# Mutational notes on a minibinder against an alphaproteobacterial peroxiredoxin

Target, a glutathione-dependent peroxiredoxin from Alphaproteobacteria (possibly one domain of it): MIKEGDIFPNNKVTVVGSQSEEIETDQLFSGKKVILFAVPGAFTPTCNNSHLPSFIKNYDEIKNKGVDNIICLSVNDQFVSKVWRDSKSVKDDFLFMADGNAKITESLDMILDCSGFGMGNRSNRYVMLVEDKVVKKLIVEENPGVCDLTNAEAIMKSI
Starting minibinder, 90 residues: GALDLLKMSRAEIAEEFRQALAEFERRFKRYARRMLRSGKMTEDQIDRAYNRAKARFHERFADRVLEQNGVTGAQRKAVRKFLYILAMLQ

In silico complex, binder last:
């Protein structure tokens, strides 16, 4: 599993912002201060009603502390991620990683196996602070169904 | 897999979880109203308390199911993860 002090592994991923583009994660993180949080899936209850909203609510304060981007990752394709992002009316630079093949999630060792529930492989619930590609802070929920330790308020203590 | 280690069907576990969750929600709502009315907590403090209490509620529910079904040893971790995912989807 990825840990604090590690370099975020470089992967190609579709990033959904005001437009969608395929990008290398090295390009996203180099020279940047980024909060990346991951959820088990777009529109799922805790993701939709608690985790993502906490970052939207705290967006301005987070940006004022020098964070370049807030990024939401899920194991969904870019079409699902776009509709989910649009439903929340976020700022143009609030980004979504559409990790639809779970390549990033696999490289981090963050796979949550939801295949028994008809959802395939998904992501664990986590939040990280990445500075210049280095993972500075990482918190993972032991129970992916709750958002206690990984919301915006929790990670703001580390920025 | 993990369901094979349980004496209960997935549907039975989900129904017990929904009932226990409804009870938890009722109790927390009463607590939250009391704390707001008395001025002892802000809405933000109540939200954080709710998230923490819900995490503990999930843990207690999983512990109860594991105990009632006699799940021991190395299999407890896998069955607990299955129960957390099941709960997540309710």
């Amino acid at each position: 599993m990825i840990k604090e002090g590690d370099i975020f592994p470089n992967n190609k991923v579709t990033v959904v912002g005001s437009q969608s583009e395929e990008i290398e994660t090295d390009q996203l993180f180099s020279g940047k201060k980024v909060i990346l949080f991951a959820v088990p899936g777009a529109f799922t209850p805790t993701c939709n009603n608690s985790h993502l909203p906490s970052f939207i609510k705290n967006y301005d304060e987070i940006k004022n502390k020098g964070v370049d981007n807030i990024i939401c990752l899920s194991v969904n394709d870019q079409f699902v991620s776009k509709v989910w992002r649009d439903s929340k009316s976020v700022k143009d630079d609030f980004l979504f990683m559409a990790d639809g093949n779970a390549k990033i999630t696999e490289s981090l060792d963050m796979i949550l196996d939801c295949s028994g529930f008809g959802m395939g492989n998904r992501s664990n619930r986590y939040v990280m602070l990445v500075e210049d590609k280095v993972v500075k802070k990482l918190i993972v929920e032991e129970n992916p169904g709750v958002c206690d330790l990984t919301n915006a308020e929790a990670i703001m203590k580390s920025i | 897999g993990a369901l094979d280690l349980l004496k209960m069907s997935r549907a039975e576990i989900a129904e017990e979880f929904r009932q226990a969750l409804a009870e938890f929600e009722r109790r927390f709502k009463r607590y939250a109203r009391r704390m707001l009315r008395s001025g002892k907590m802000t809405e933000d403090q109540i939200d954080r308390a709710y998230n923490r209490a819900k995490a503990r509620f999930h843990e207690r529910f999983a512990d109860r199911v594991l105990e009632q079904n006699g799940v021991t040893g190395a299999q407890r971790k896998a069955v607990r993860k299955f129960l957390y995912i099941l709960a997540m989807l309710q």

Every structure and binding outcome here comes from a structure prediction model; nothing was measured.

The site centers on the target's F117 loop, flanked by L112 and P40, and extends over the 142–148 loop to a helix carrying K57. In the starting design, binder helix 1 supplies R10, whose side chain hydrogen-bonds to the backbone of G116. Helix 2 supplies D44, N51, A55 and H58. Helix 3 lays F82, I85, L86 and L89 around F117, with Y84 and M88 beside the 142–145 stretch. The starting design is the first current lead.

## 1. Positions 10, 48 and 58

The mutations are R to Q at position 10, R to Q at position 48 and H to F at position 58. R10 bonds to G116 and lies against F117; R48 has no steady target contact; H58 hydrogen-bonds to N143 and touches V146. By the score, this variant is level with the current lead, which stays. Q10 keeps F117 but loses the G116 bond, while F58 covers N143, G145 and V146. Added aromatic contact may offset the lost hydrogen bonds.

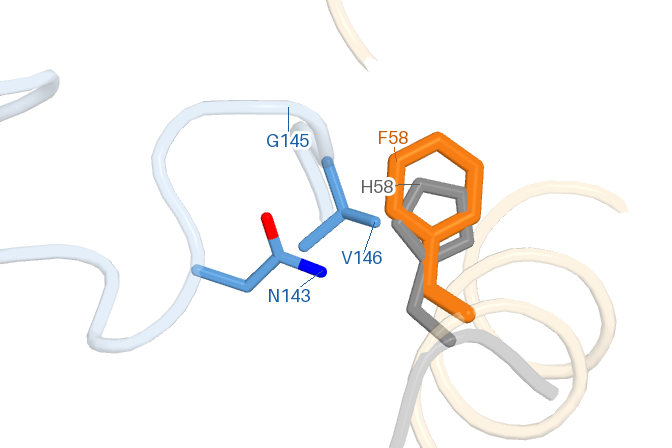
Close-up of H to F at position 58 with target residues N143, G145 and V146; old side chain gray, new one orange, target residues blue. Each close-up shows one of several predicted models, with close polar atoms joined by dashes; a bond that most other predictions lack is treated as absent in the text.

## 2. Positions 55, 81 and 86

Here A becomes S at position 55, K becomes R at position 81 and L becomes I at position 86. A55 rests on V146, K81 lies loosely near L112, N124, E142 and P144, and L86 sits against F117. Computed binding is essentially unchanged, so none of the three is carried forward. R81 hydrogen-bonds to N124, I86 still covers F117, and S55 only grazes V146 and D148. These are conservative swaps, which probably explains the small effect.

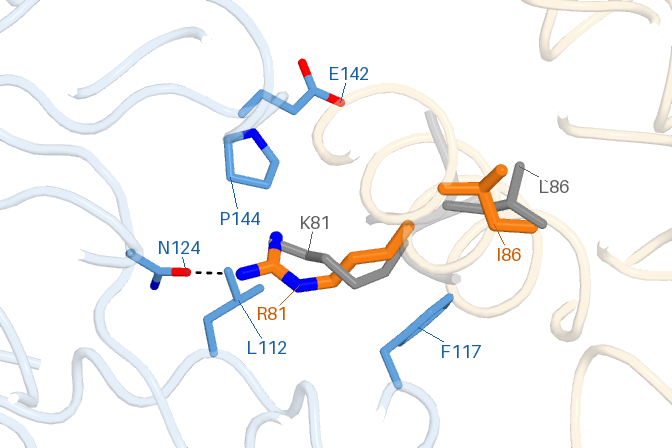
Close-up of K to R at position 81 and L to I at position 86, with target residues L112, F117, N124, E142 and P144.

## 3. Positions 51 and 89

This variant takes N to Y at position 51 and L to V at position 89. N51, on helix 2, hydrogen-bonds to the backbone of C147; L89, on helix 3, touches F117 and M119. The variant is superior by the score and becomes the current lead, with both mutations kept. Y51 now lies against C147 and N151, V89 keeps F117, D47 forms a salt bridge with K57, and A55 also reaches D148. The larger, aromatic Y51 probably helps by covering more surface, though the pair was not separated.

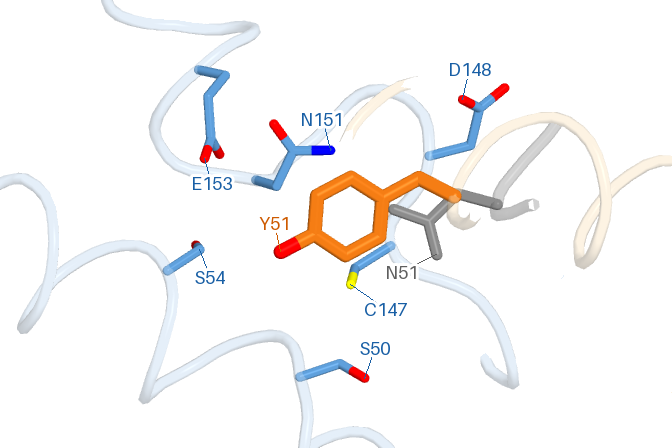
Close-up of N to Y at position 51, with target residues S50, S54, C147, D148, N151 and E153.

## 4. Positions 47 and 81

The mutations are D to E at position 47 and K to D at position 81. D47 is paired with K57 and lies close to the like-charged E153; K81 makes only slight contact with L112. The variant is far inferior by the score, and the current lead stands. E47 keeps the salt bridge, D81 has no steady contact, and Y51 shifts from C147 and N151 to S50. One possible cause is the new negative charge at position 81, a position that lies near the target's E142 in the starting design.

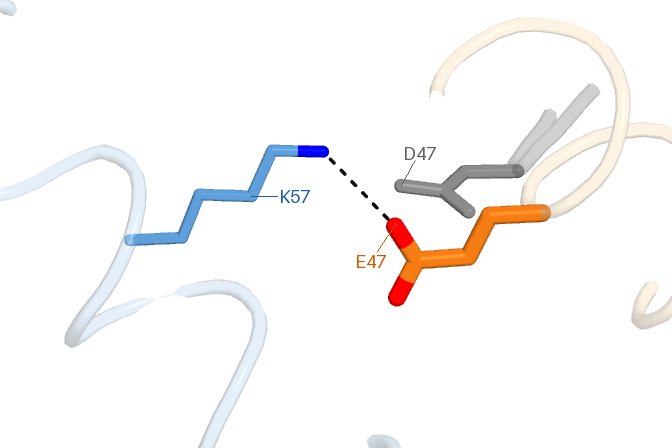
Close-up of D to E at position 47, with target residue K57.

## 5. Positions 10, 84 and 88

Three contact residues change: R to F at position 10, Y to S at position 84 and M to V at position 88. R10 holds G116 and F117, Y84 lies on N143, and M88 fills the space beside P40, P144 and G145. Computed binding goes down sharply, and the lead is unchanged. The model gives no pose reliable enough to read new contacts from. Losing R10's polar group and trimming two large side chains plausibly weakens the interface, but the shares cannot be divided.

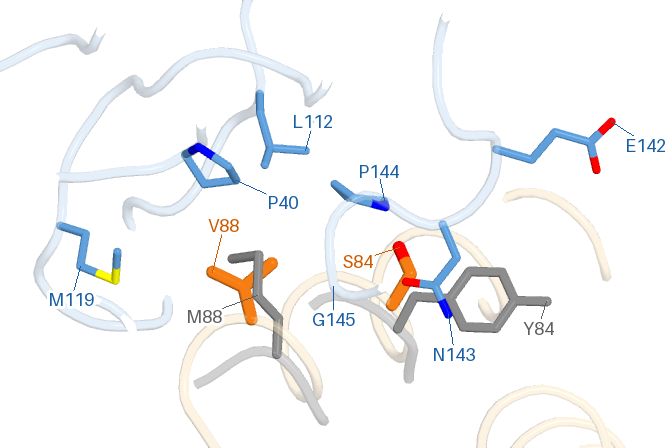
Close-up of M to V at position 88 and Y to S at position 84, with target residues P40, L112, M119, E142, N143, P144 and G145.

## 6. Positions 10 and 55

R becomes K at position 10 and A becomes R at position 55. R10 bonds to the G116 backbone and touches F117; A55 sits on V146 and D148. This variant and the current lead are about equal by the score, so the lead is retained. K10 reproduces both contacts of R10, and R55 adds a salt bridge with D148. Meanwhile Y51 leaves C147 and N151 for S50, a shift that may cancel the gain in charge pairing.

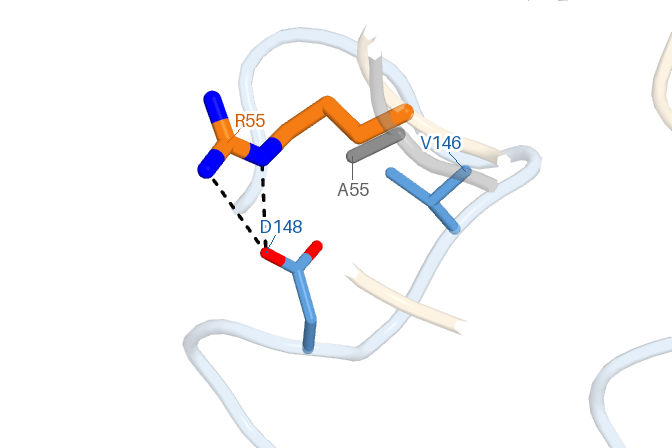
Close-up of A to R at position 55, with target residues V146 and D148.

## 7. Positions 44 and 85

This variant combines D to E at position 44 with I to W at position 85. D44 forms a salt bridge with K57, and I85 sits between L112 and F117. By the score it is far inferior, and neither mutation is kept. No trustworthy pose emerges, so the new contacts are unknown. Since E keeps the negative charge, the much bulkier W85 is the likelier problem, though this is not isolated.

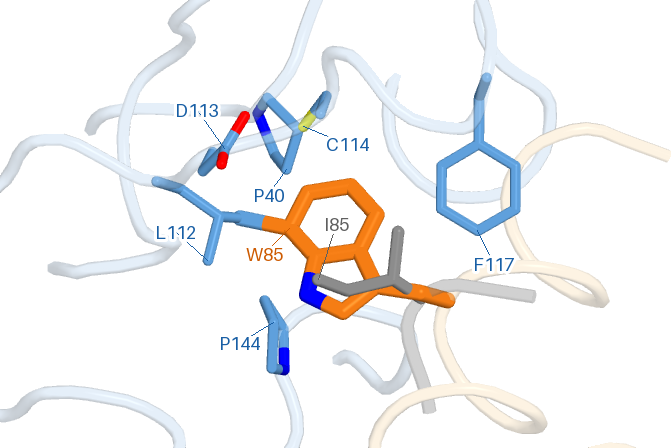
Close-up of I to W at position 85, with target residues P40, L112, D113, C114, F117 and P144.

## 8. Positions 44 and 86

D changes to W at position 44 and L to V at position 86. D44 pairs with K57, while L86 lies against F117. Computed binding goes down, and the current lead remains. W44 rests on S54 and K57, and V86 still meets F117, but D47 also loses its salt bridge and Y51 moves to S50. With both acids disengaged, K57 has lost its charge partners, which may account for the drop.

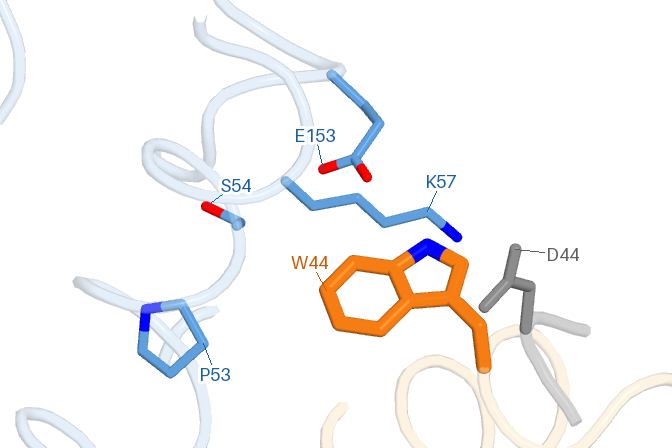
Close-up of D to W at position 44, the old binder laid onto the new pose, with target residues P53, S54, K57 and E153.

## 9. Positions 51 and 82

Both mutations introduce leucine: Y to L at position 51 and F to L at position 82. Y51 covers C147 and N151; F82 lies on F117. The score barely separates this variant from the current lead, which is kept. L51 holds the same two target residues, L82 makes only light contact with F117, and Y84 gains E142. Leucine is also nonpolar, which probably lets it stand in for tyrosine at position 51.

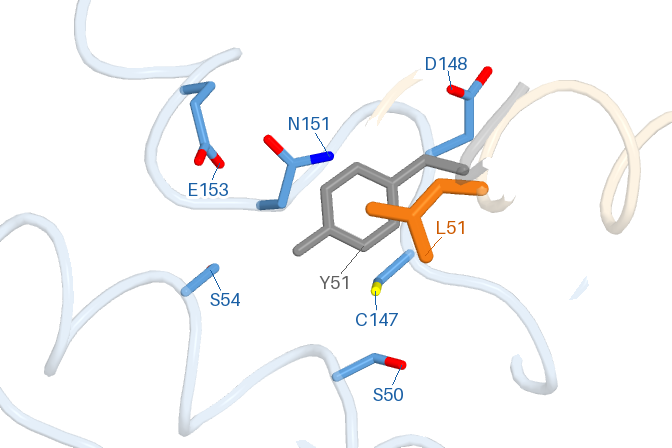
Close-up of Y to L at position 51, with target residues S50, S54, C147, D148, N151 and E153.

## 10. Positions 10, 55 and 84

The mutations are R to Y at position 10, A to V at position 55 and Y to R at position 84. R10 bonds to G116 and touches F117, A55 meets V146 and D148, and Y84 lies on N143. The variant is far inferior by the score; the lead does not change. Y10 keeps only F117, V55 has no steady contact, R84 stays on N143, and Y51 loses N151. The combined loss of contacts at positions 10 and 55 is a plausible cause.

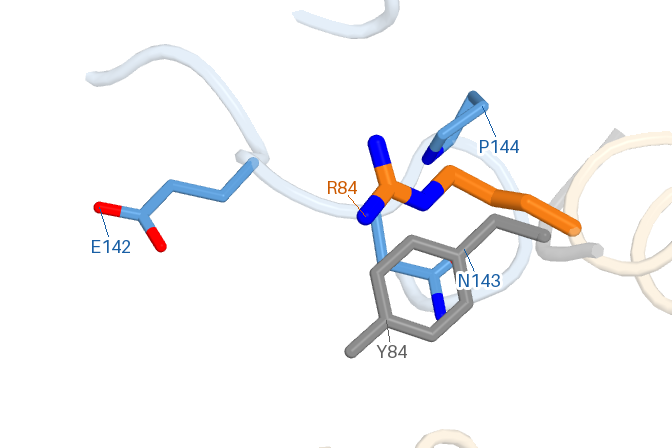
Close-up of Y to R at position 84, with target residues E142, N143 and P144.

## 11. Positions 9, 44 and 78

Here S becomes H at position 9, D becomes F at position 44 and A becomes R at position 78. D44 pairs with K57; S9 and A78 have no steady target contact. Computed binding goes up, and all three mutations enter the new current lead. F44 gives up the salt bridge and lies against E153, while H9 and R78 still touch nothing steadily. D47 continues to pair with K57, which may soften the loss of D44's charge. The contacts do not otherwise explain the gain or assign it to one mutation.

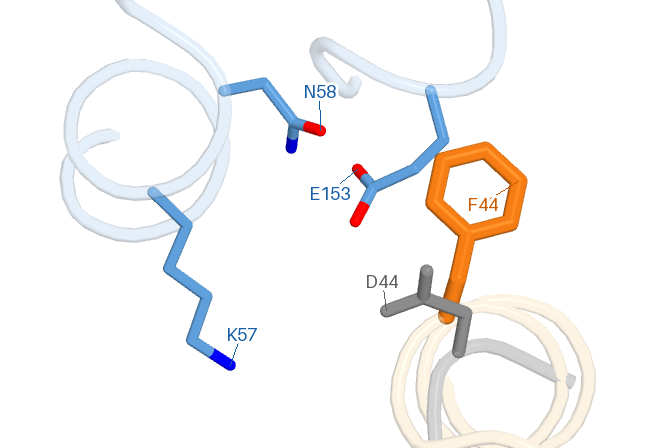
Close-up of D to F at position 44, with target residues K57, N58 and E153.

## 12. Positions 51 and 89

Y goes to H at position 51 and V to A at position 89. Y51 covers C147 and N151; V89 touches F117. The result is far inferior by the score, leaving the lead in place. H51 hydrogen-bonds to S50 instead, A89 still reaches F117, D47 loses its salt bridge with K57, and R48 loses E153. The more polar H51 probably suits the C147 and N151 surface less well than tyrosine.

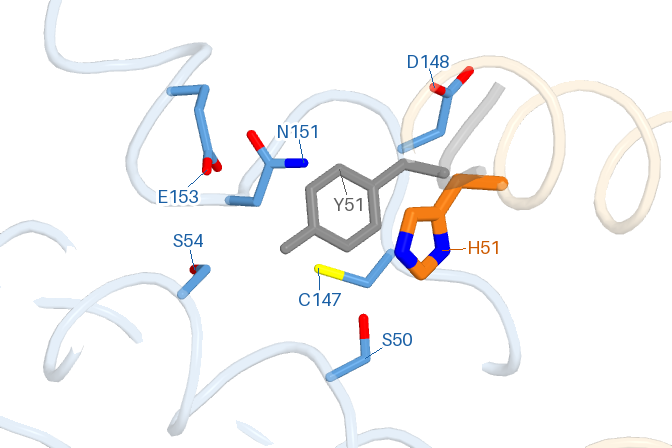
Close-up of Y to H at position 51, with target residues S50, S54, C147, D148, N151 and E153.

## 13. Positions 10, 48 and 90

This variant carries R to T at position 10, R to H at position 48 and Q to V at position 90. R10 bonds to the G116 backbone, R48 lies on E153 with the like-charged K157 nearby, and Q90 grazes P45. Computed binding falls heavily, and nothing is carried forward. T10 makes only faint contact with F117, H48 loses E153, and V90 remains peripheral. Threonine is probably too short to replace arginine's reach to G116.

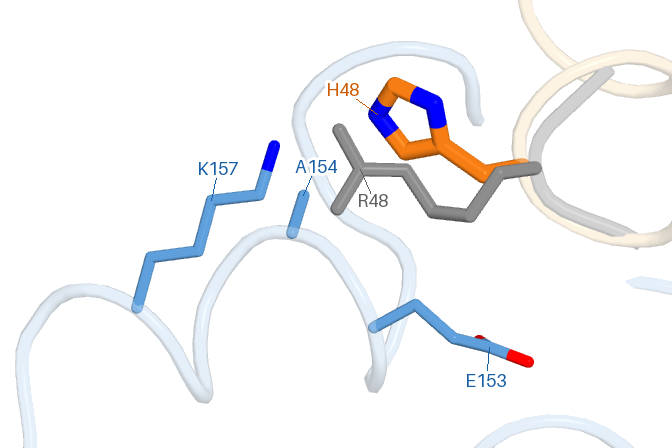
Close-up of R to H at position 48, with target residues E153, A154 and K157.

## 14. Positions 48 and 58

R becomes Q at position 48 and H becomes W at position 58. R48 rests on E153; H58 hydrogen-bonds to N143 and touches V146. The variant is inferior by the score, so the lead holds. Q48 stays on E153 without the positive charge, and W58 spreads over N143, G145 and V146 but loses the hydrogen bond. The extra aromatic surface apparently does not repay those polar losses here.

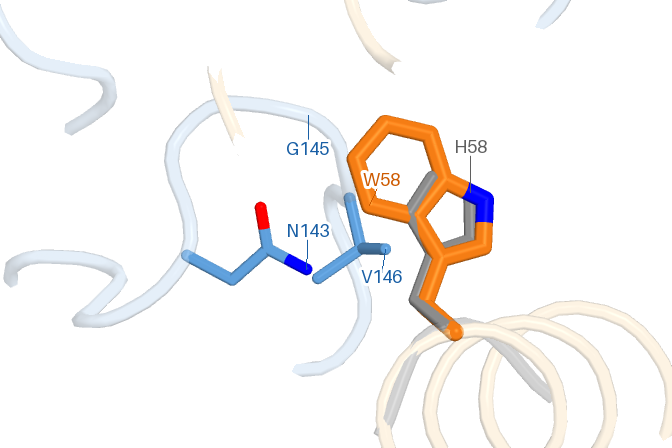
Close-up of H to W at position 58, with target residues N143, G145 and V146.

## 15. Positions 82 and 84

The mutations are F to V at position 82 and Y to F at position 84. F82 lies on F117 and Y84 on N143. Computed binding goes down by a large margin, and the lead is unchanged. V82 scarcely meets F117, whereas F84 reaches both E142 and N143. Elsewhere, F44 leaves E153 and D47 loses K57. That lost charge pairing may matter more than the weakened F117 contact, which L82 also showed without a lower ranking.

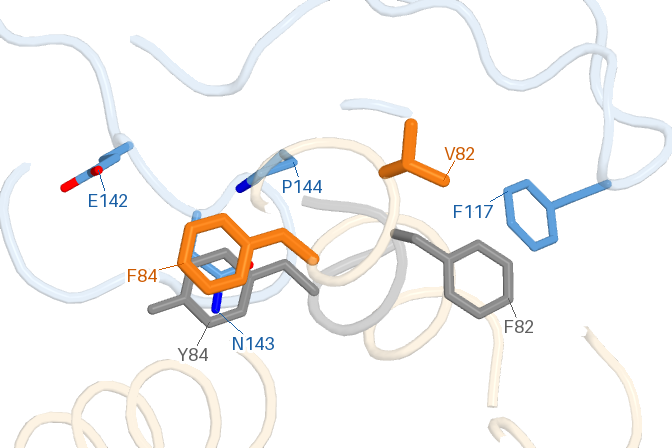
Close-up of Y to F at position 84 and F to V at position 82, with target residues F117, E142, N143 and P144.

## 16. Positions 51 and 55

Y changes to W at position 51 and A to R at position 55. Y51 covers C147 and N151; A55 touches V146 and D148. This variant is far inferior by the score, and neither mutation is kept. W51 moves onto S50, V146 and D148, R55 pairs with D148, and R48 and M88 lose E153 and L112 respectively. The larger tryptophan probably fits poorly, since R55 was tolerated alongside K10.

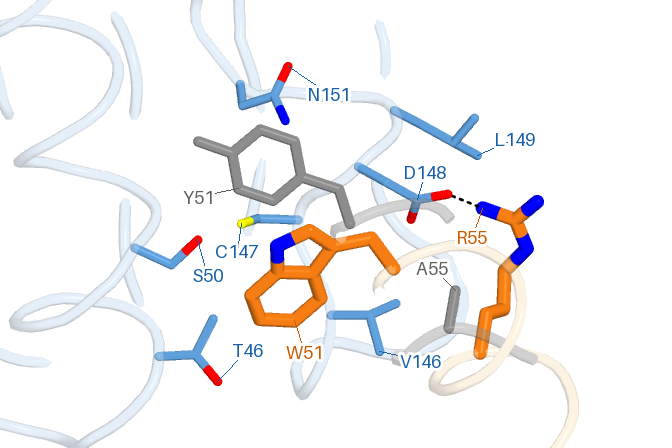
Close-up of Y to W at position 51 and A to R at position 55, with target residues T46, S50, V146, C147, D148, L149 and N151.

## Final design

The overall best is the lead from variant 11: the starting design with S to H at position 9, D to F at position 44, N to Y at position 51, A to R at position 78 and L to V at position 89. It is far superior to the start by the score, and its interface is predicted with confidence.

Final minibinder: GALDLLKMHRAEIAEEFRQALAEFERRFKRYARRMLRSGKMTEFQIDRAYYRAKARFHERFADRVLEQNGVTGAQRKRVRKFLYILAMVQ

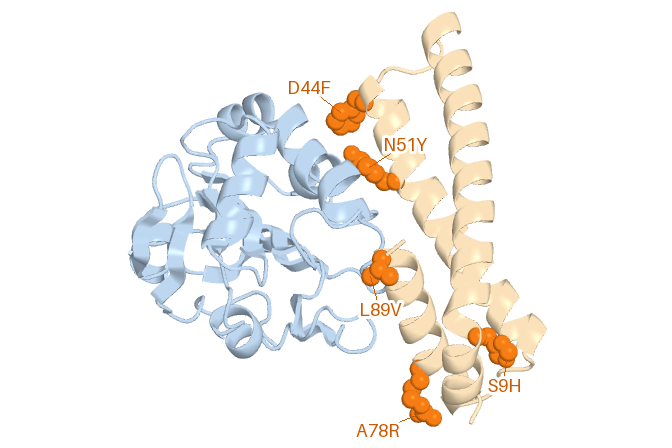
The whole final complex, target pale blue and binder pale orange, with side chains that differ from the start as orange spheres.

## What this target wants from a binder

The predictions favor a nonpolar helix 3 around the target's F117: F or L at position 82, I at 85, L or I at 86 and V at 89. W at 85 and V at 82 appear only in far weaker pairs. Beside this patch, Y84 and M88 are best left alone, as every variant changing them falls far behind, always with other mutations present.

Position 10 favors a long, polar side chain that reaches the G116 backbone. R and K both do so; Q held level in the starting design, while F, Y and T occur only in far weaker combinations.

On helix 2, position 51 favors Y or L against C147 and N151, over H or W. An acid at position 47 should stay free to pair with K57. F at 44 belongs to the best design, but its own effect is not isolated. R48 suits E153, H58 suits N143, and position 55 is safest small. Finally, avoid a negative charge at position 81, a caution drawn from a single paired variant.